The target is an HTH iclR-type domain-containing protein from Nocardia donostiensis.

Target sequence (residues unprefixed): MAASISIDTRGPIQPPASCIGRVAGVVEAIRGRDAAVTLTDIADRTGLPRSTVHRMLEQMVTVGWVRRRGLRYVIGPALQ

Starting antibody Fv (heavy chain H:, light chain L:, each numbered sequentially): VH: EVKLVESGPELKKPGETVKISCKASGFTFTDHDLNWVKQAPGKGLKWMGWIYADDGETTYADDFKGRFAFSLETSASTAYLQINNLKNEDTATYFCARDASPAIPYLYWGQGTTLTVSS VL: DIVMTQAPATLSVTPGDRVSLSCRASQSQEDLLYWYQQKSHESPRLLLKYASELLSGIPSRFSGSGSGSDFTLTINSVEPEDVGMYYCQNFWTDIMTFGGGTKLEIK

Predicted starting complex, target first:
Amino acid sequence: MAASISIDTRGPIQPPASCIGRVAGVVEAIRGRDAAVTLTDIADRTGLPRSTVHRMLEQMVTVGWVRRRGLRYVIGPALQ
Amino acid sequence: EVKLVESGPELKKPGETVKISCKASGFTFTDHDLNWVKQAPGKGLKWMGWIYADDGETTYADDFKGRFAFSLETSASTAYLQINNLKNEDTATYFCARDASPAIPYLYWGQGTTLTVSS
Amino acid sequence: DIVMTQAPATLSVTPGDRVSLSCRASQSQEDLLYWYQQKSHESPRLLLKYASELLSGIPSRFSGSGSGSDFTLTINSVEPEDVGMYYCQNFWTDIMTFGGGTKLEIK
Repeated sequence: MAASISIDTRGPIQPPASCIGRVAGVVEAIRGRDAAVTLTDIADRTGLPRSTVHRMLEQMVTVGWVRRRGLRYVIGPALQ
Repeated sequence: EVKLVESGPELKKPGETVKISCKASGFTFTDHDLNWVKQAPGKGLKWMGWIYADDGETTYADDFKGRFAFSLETSASTAYLQINNLKNEDTATYFCARDASPAIPYLYWGQGTTLTVSS
Repeated sequence: DIVMTQAPATLSVTPGDRVSLSCRASQSQEDLLYWYQQKSHESPRLLLKYASELLSGIPSRFSGSGSGSDFTLTINSVEPEDVGMYYCQNFWTDIMTFGGGTKLEIK
């Protein structure tokens, strides 16, 4: 590819406002860690309510984006 | 079909050791954690902890740190609960349970193993 | 730790009655609360997730409400097959907690 196109090179990350933006925020909260993270950690980092994050994680694990380990989460095989 | 089949009833004396098994079928064993839940006669459900079937890492609830050990036999798709130095208060039904989805723990339950500890 | 208090301890009813079972949490749970039914000599069965969402295959006479610290399981018209124990359950960080349970029985 001859052109380098940068997506989202702007300043500090804004709180996600859309469904897809929220999902991306959750993925980033997990991917930035080498160890499994708790629901509370993800909620704190994304600024989303714990129940909102939990419902999203339920769906993300079903599609392989996240893997649950007890009450902690890691990036799943579909996003590796 | 997801199934968890536990070992049969146990009758033990104080000071003995018991090992309860939970044989899994119908799913990829190493993709899930297994939870253990105690129910004393006439009492409610009490979470004991979990074991992650991939690497055997465990978490024990505070009341179950010590005499209780979770283990696995991955080649047999089987989880174990071992209770050492049995006490009368260990008399209970012990369930193994698996999540149905990551957000819904305890949808799939074994039938329970009844343990009676008496002199 | 979170303490889950269920009331009443026992509820004796007539078939067709509308009944409500209470679950109170010592700290706010948002809607992260689950309801289980355990019939005599059986394993628990999940009825509701997220306080109010009915699982597939559960009769529509079961409903749930509440958020925060006060939750209610309602059975709109009790049937004889509903006899059993009912437990609320939550989780917080790495801890799973069950309530003490409510026994539902038919007069």

All structures and binding effects here are computed and would need confirming by experiment.

The predicted affinity of the L:Y50L+L:D94N variant comes out behind that of the starting parent sequence. L:Y50 lies against H54 and R55 and hydrogen-bonds to H54, E58 and the R55 backbone, while L:D94 only grazes T38 and L71. Leucine cannot make those bonds, a plausible cost, but the variant yields no reliable pose.

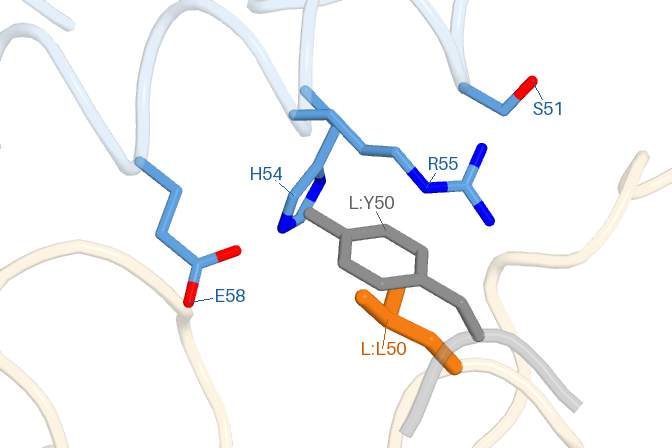
L:Y50L near H54, R55 and E58, with the old side chain gray, the new one orange and target residues blue. Here and below, any dashes link polar atoms that lie close in one sampled model; the text follows the consensus of the predictions, so the two can differ.

Given H:Y52S+L:L32F, the binder is expected to bind far worse. In the parent sequence, H:Y52 rests on R69 and L:L32 on H54. The variant cannot be placed with confidence, so lost packing or crowding by phenylalanine remains conjecture.

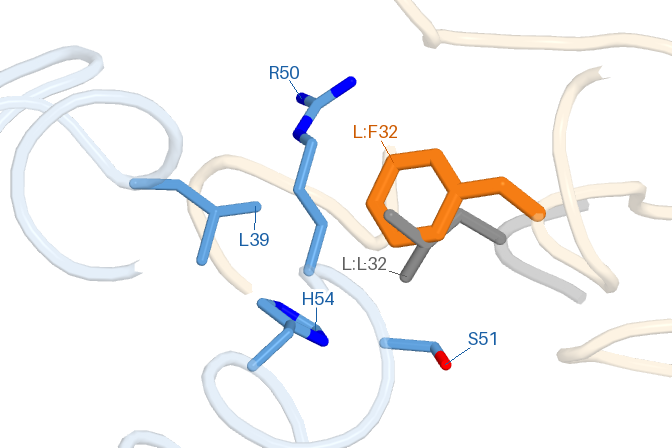
L:L32F near R50, S51 and H54.

The binder with L:L32I+L:Y50E is predicted to bind less avidly than the parent sequence. L:I32 fits against R50, S51 and H54. L:E50 forms a salt bridge with R55, but gives up the tyrosine's packing and hydrogen bonds and sits near E58, which may repel it.

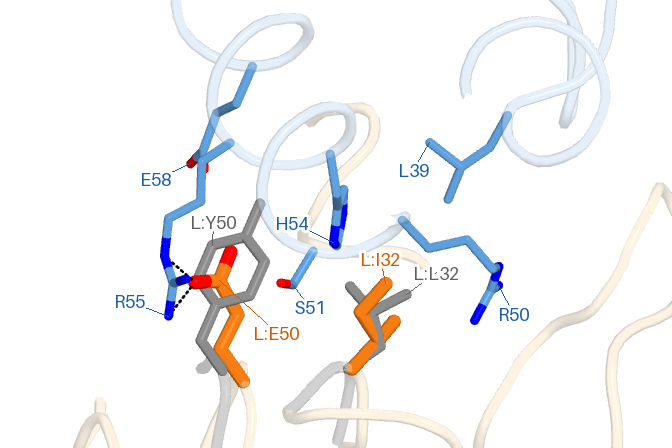
L:L32I+L:Y50E near R50, H54, R55 and E58.

Edited by L:W92D+L:T93D, the binder is predicted to bind more strongly, and this variant becomes the parent sequence. In CDR-L3, the tryptophan's packing on R50 is largely lost. However, where L:T93 only brushes T40, L:D93 lies against T38 and T40 and hydrogen-bonds to the T40 side chain and backbone. A carboxylate seems to suit these donors, though neither edit is tested alone.

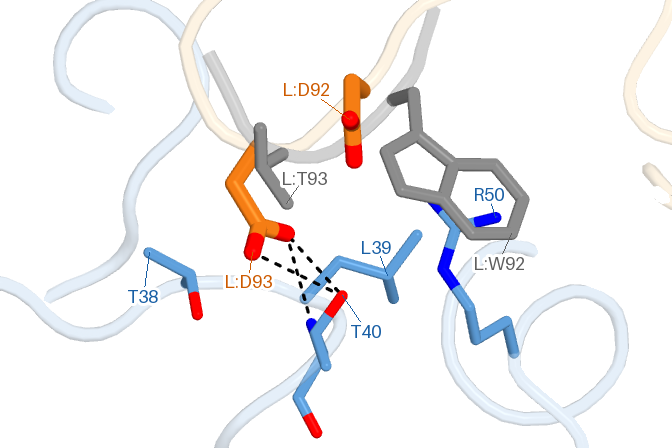
L:W92D+L:T93D near T38, T40 and R50.

Carrying L:D31E+L:D93N, the design is modelled as a weaker binder than the parent sequence. L:E31 keeps the hydrogen bond to S51 but loses the salt bridge with R55. Neutral L:N93 bonds to T38 instead of T40, and L:D92 picks up T40. Either aspartate may therefore matter.

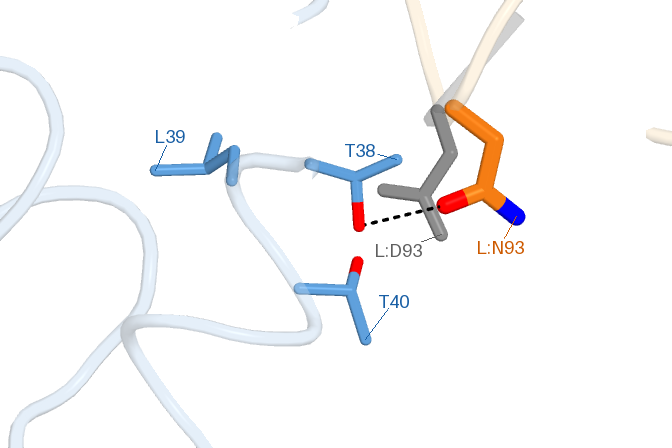
L:D93N near T38, L39 and T40.

Following H:Y52D+L:L32I, the complex shows impaired computed binding. H:D52 trades packing on R69 and a hydrogen bond to R67 for a salt bridge with R69, while L:I32 loses touch with H54. Added charge pairing apparently does not repay the lost contacts.

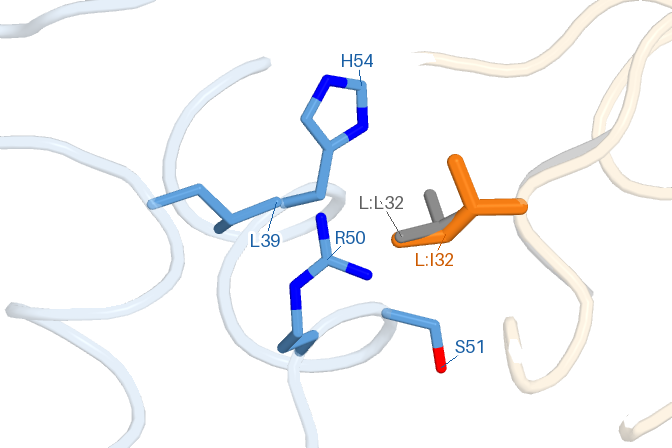
L:L32I near R50, S51 and H54.

Set against the parent sequence, the H:D54N+L:L32Y variant comes out far behind in predicted affinity. H:D54 has no persistent contact to lose, whereas L:L32 nestles against R50, S51 and H54. As with phenylalanine, no dependable pose emerges, suggesting that an aromatic ring is too bulky here.

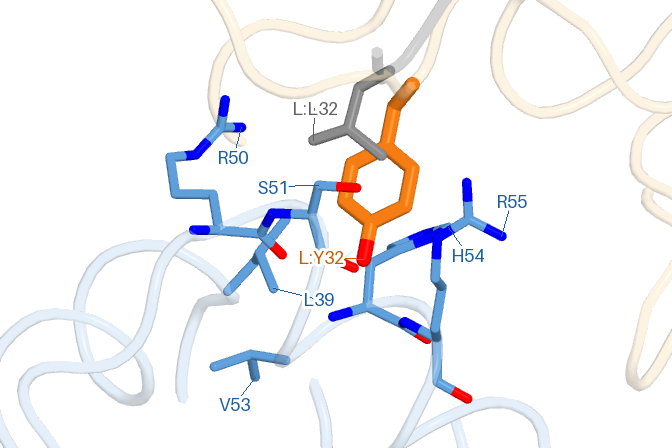
L:L32Y, laid onto the parent sequence's pose, near R50, S51 and H54.

If given H:D99E+L:D92E, the binder is expected to bind worse. Both edits lengthen an acid by one methylene. H:E99 keeps the packing and salt bridge with R68, and L:E92, like the aspartate, hardly reaches R50. Elsewhere the H:D31 salt bridge with R67 disappears, but other bonds form, so the contacts give no clear explanation.

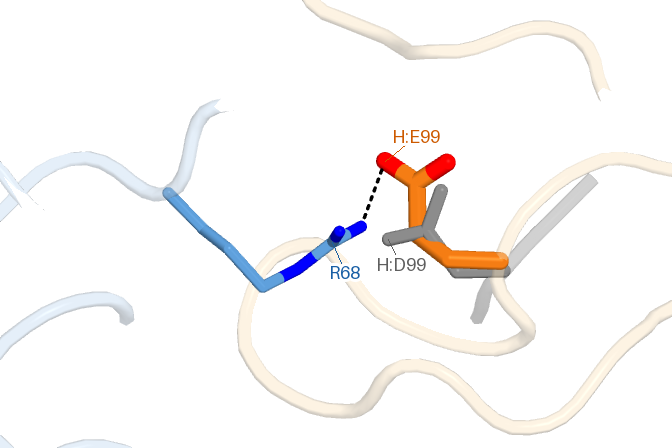
H:D99E near R68.

With L:I95T+L:M96V, the binder is predicted to bind more avidly, and both edits enter the parent sequence. L:T95 skims L71 just as the isoleucine does, and L:V96 touches L71 less than the methionine does. These contacts do not account for the gain.

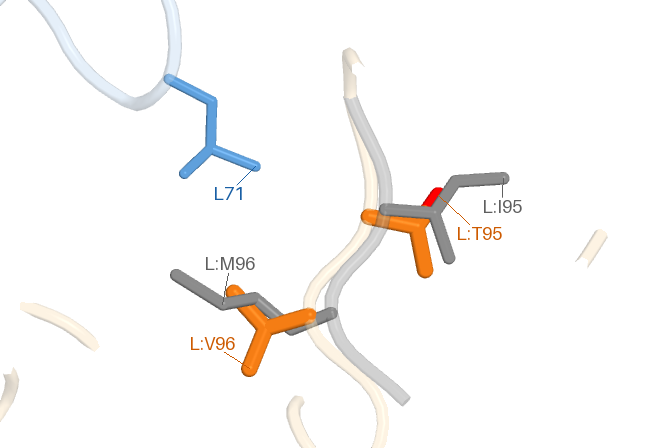
L:I95T+L:M96V near L71.

Edited by H:S101T+H:L107A, the binder is computed to bind more strongly, making this the new parent sequence. In CDR-H3, H:S101 merely grazes E58, but H:T101 packs against V61 and T62 and hydrogen-bonds to T62. The H:A100 backbone also gains a bond to R68. Threonine's methyl and hydroxyl plausibly suit this partly nonpolar stretch of helix. Neither H:L107 nor H:A107 makes steady contact.

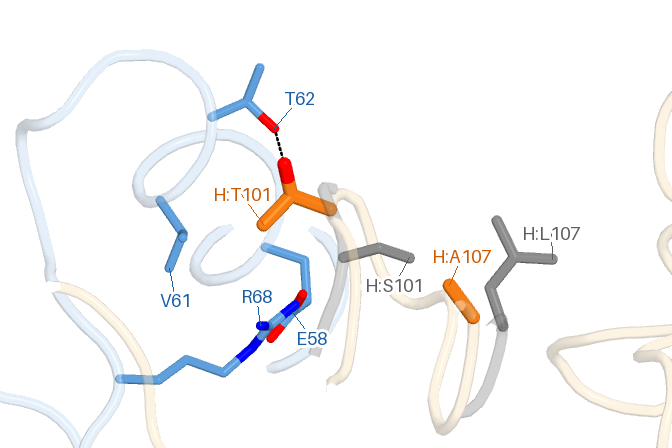
H:S101T+H:L107A, shown with E58, V61, T62 and R68.

Carrying H:D99E+L:Y50F, the design is predicted to be a far weaker binder. L:F50 still packs against H54 and R55 but lacks the hydroxyl that bonds to H54. H:E99, like the aspartate, scarcely meets R68, and the neighboring H:A100 loses its bond to R68. Both the missing hydroxyl and a shifted CDR-H3 could contribute.

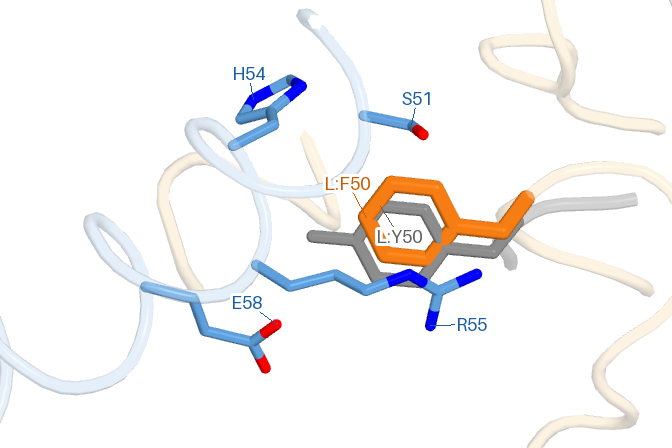
L:Y50F near H54, R55 and E58.

Following H:T101S+L:F91L, modelled binding is impaired. The return to serine gives up V61 and T62, consistent with a useful role for threonine. L:F91 spans L39, H54 and L71, whereas leucine retains only H54 among these and adds a backbone hydrogen bond to R50. It probably underfills the site.

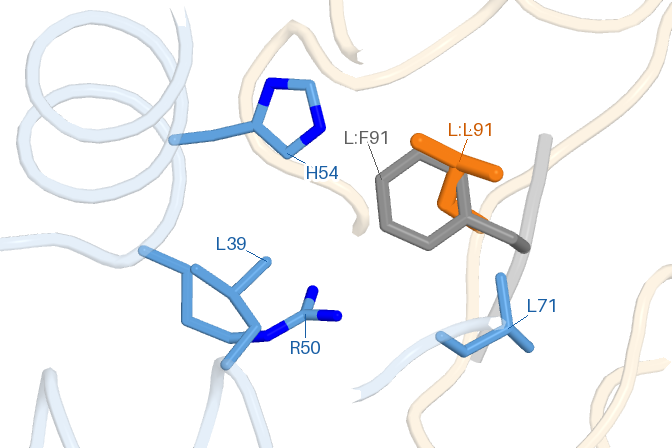
L:F91L near L39, H54 and L71.

The predicted affinity of the H:D99E+L:E30V variant falls far behind that of the parent sequence. L:E30 hydrogen-bonds to the backbone of R50 and S51 at the start of a helix, where exposed amides favor a carboxylate. Valine makes no lasting contact, and L:D31 leaves S51 and R55 for R50. H:E99 gains a salt bridge with R68, apparently too little to compensate.

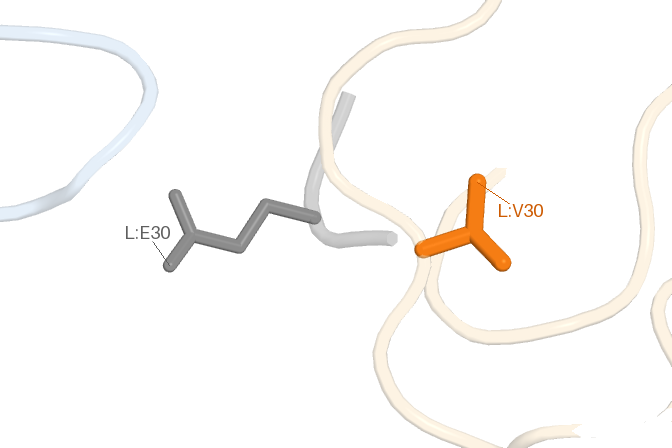
L:E30V, with the old binder laid onto the new pose and no target residue close enough to draw.

Given H:D54S+L:D93Y, the binder is expected to bind far worse. Serine removes the salt bridge that H:D54 now makes with R69. L:Y93 leans on T40 but loses the aspartate's hydrogen bonds there and its packing on T38. Bulk seems a poor substitute for these polar contacts.

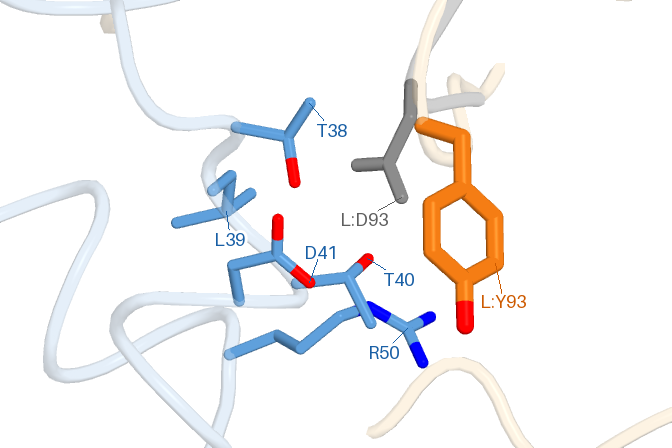
L:D93Y near T38, T40 and R50.

The binder with L:Y50R+L:F91A is predicted to bind far less avidly than the parent sequence. L:R50 pairs with E58 but brings positive charge close to R55, and L:A91 reaches only L71. Both positions let go of H54, which may explain the size of the drop.

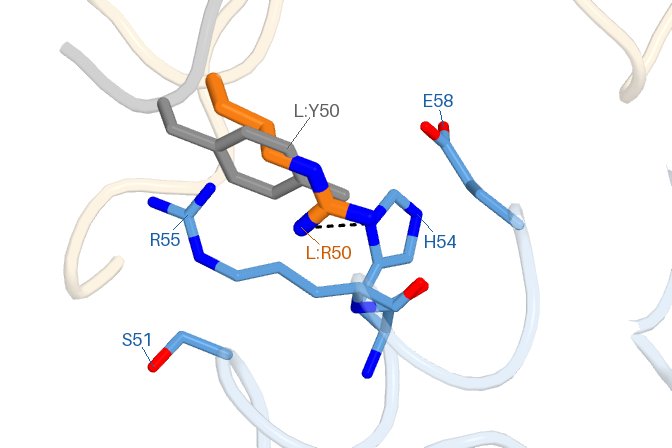
L:Y50R near H54, R55 and E58.

Edited by H:T58S+L:F91Y, the binder is computed to bind less strongly. Neither H:T58 nor H:S58 steadily engages the target. L:Y91 keeps L71 but loses L39 and H54, suggesting that this largely nonpolar site accommodates a hydroxyl poorly.

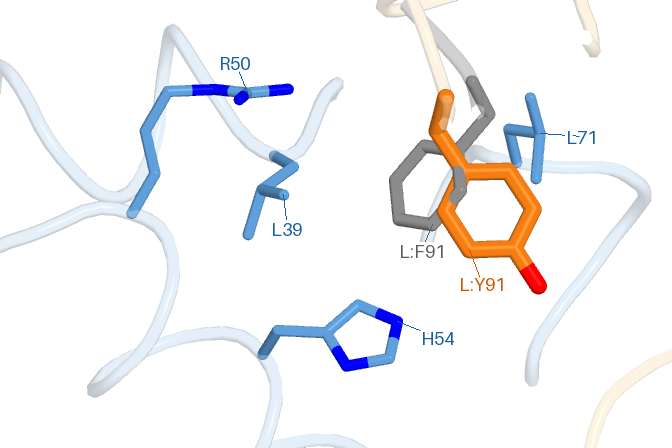
L:F91Y near L39, H54 and L71.

Carrying H:D55S+L:E53D, the design is modelled as a weaker binder than the parent sequence. L:D53 preserves the salt bridge with R55, while H:S55 loses the one with R69. That lost pairing is the likelier cause, though the edits are not separated.

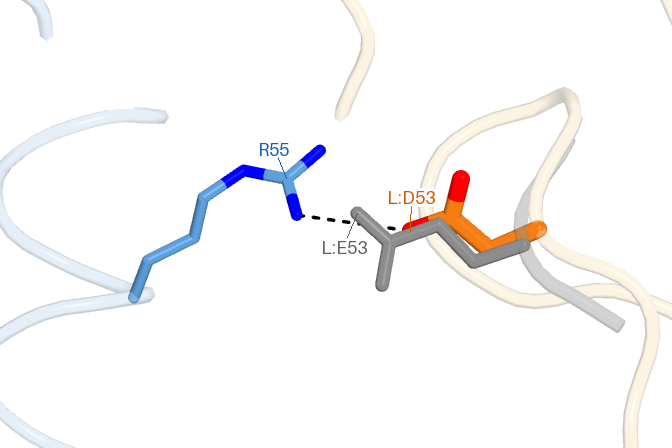
L:E53D near R55.

The best design overall carries H:S101T+H:L107A+L:W92D+L:T93D+L:I95T+L:M96V. It is predicted to bind far better than the starting design, with moderate confidence in the modelled interface.

Final sequence: VH: EVKLVESGPELKKPGETVKISCKASGFTFTDHDLNWVKQAPGKGLKWMGWIYADDGETTYADDFKGRFAFSLETSASTAYLQINNLKNEDTATYFCARDATPAIPYAYWGQGTTLTVSS VL: DIVMTQAPATLSVTPGDRVSLSCRASQSQEDLLYWYQQKSHESPRLLLKYASELLSGIPSRFSGSGSGSDFTLTINSVEPEDVGMYYCQNFDDDTVTFGGGTKLEIK

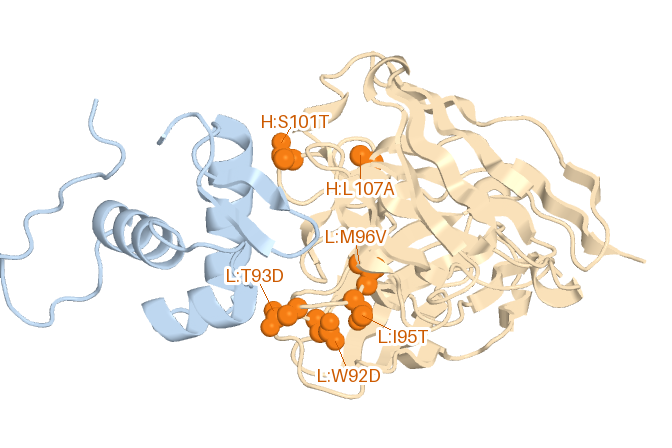
The final complex, with the target pale blue, the binder pale orange and side chains that differ from the start as orange spheres.

The predictions favor a binder that meets this arginine-rich target with well-placed acids: H:D54, H:D55 and H:E57 around R69, L:D31 and L:E53 at R55, and L:D94 at R72. Carboxylates also suit its hydrogen-bond donors, with L:E30 at the R50 and S51 backbone and L:D93 at T40.

Around H54, they favor tyrosine with its hydroxyl at L:50, leucine at L:32, and phenylalanine at L:91, which also reaches L39 and L71. On the heavy chain, they favor H:Y52 against R69 and H:T101 against V61 and T62.

Because the edits come in pairs, each preference is an inference. On that basis, the predictions argue against aromatic rings at L:32, smaller or more polar side chains at L:91, either charge at L:50, lengthening H:D99, and neutralizing the acids that contact the target.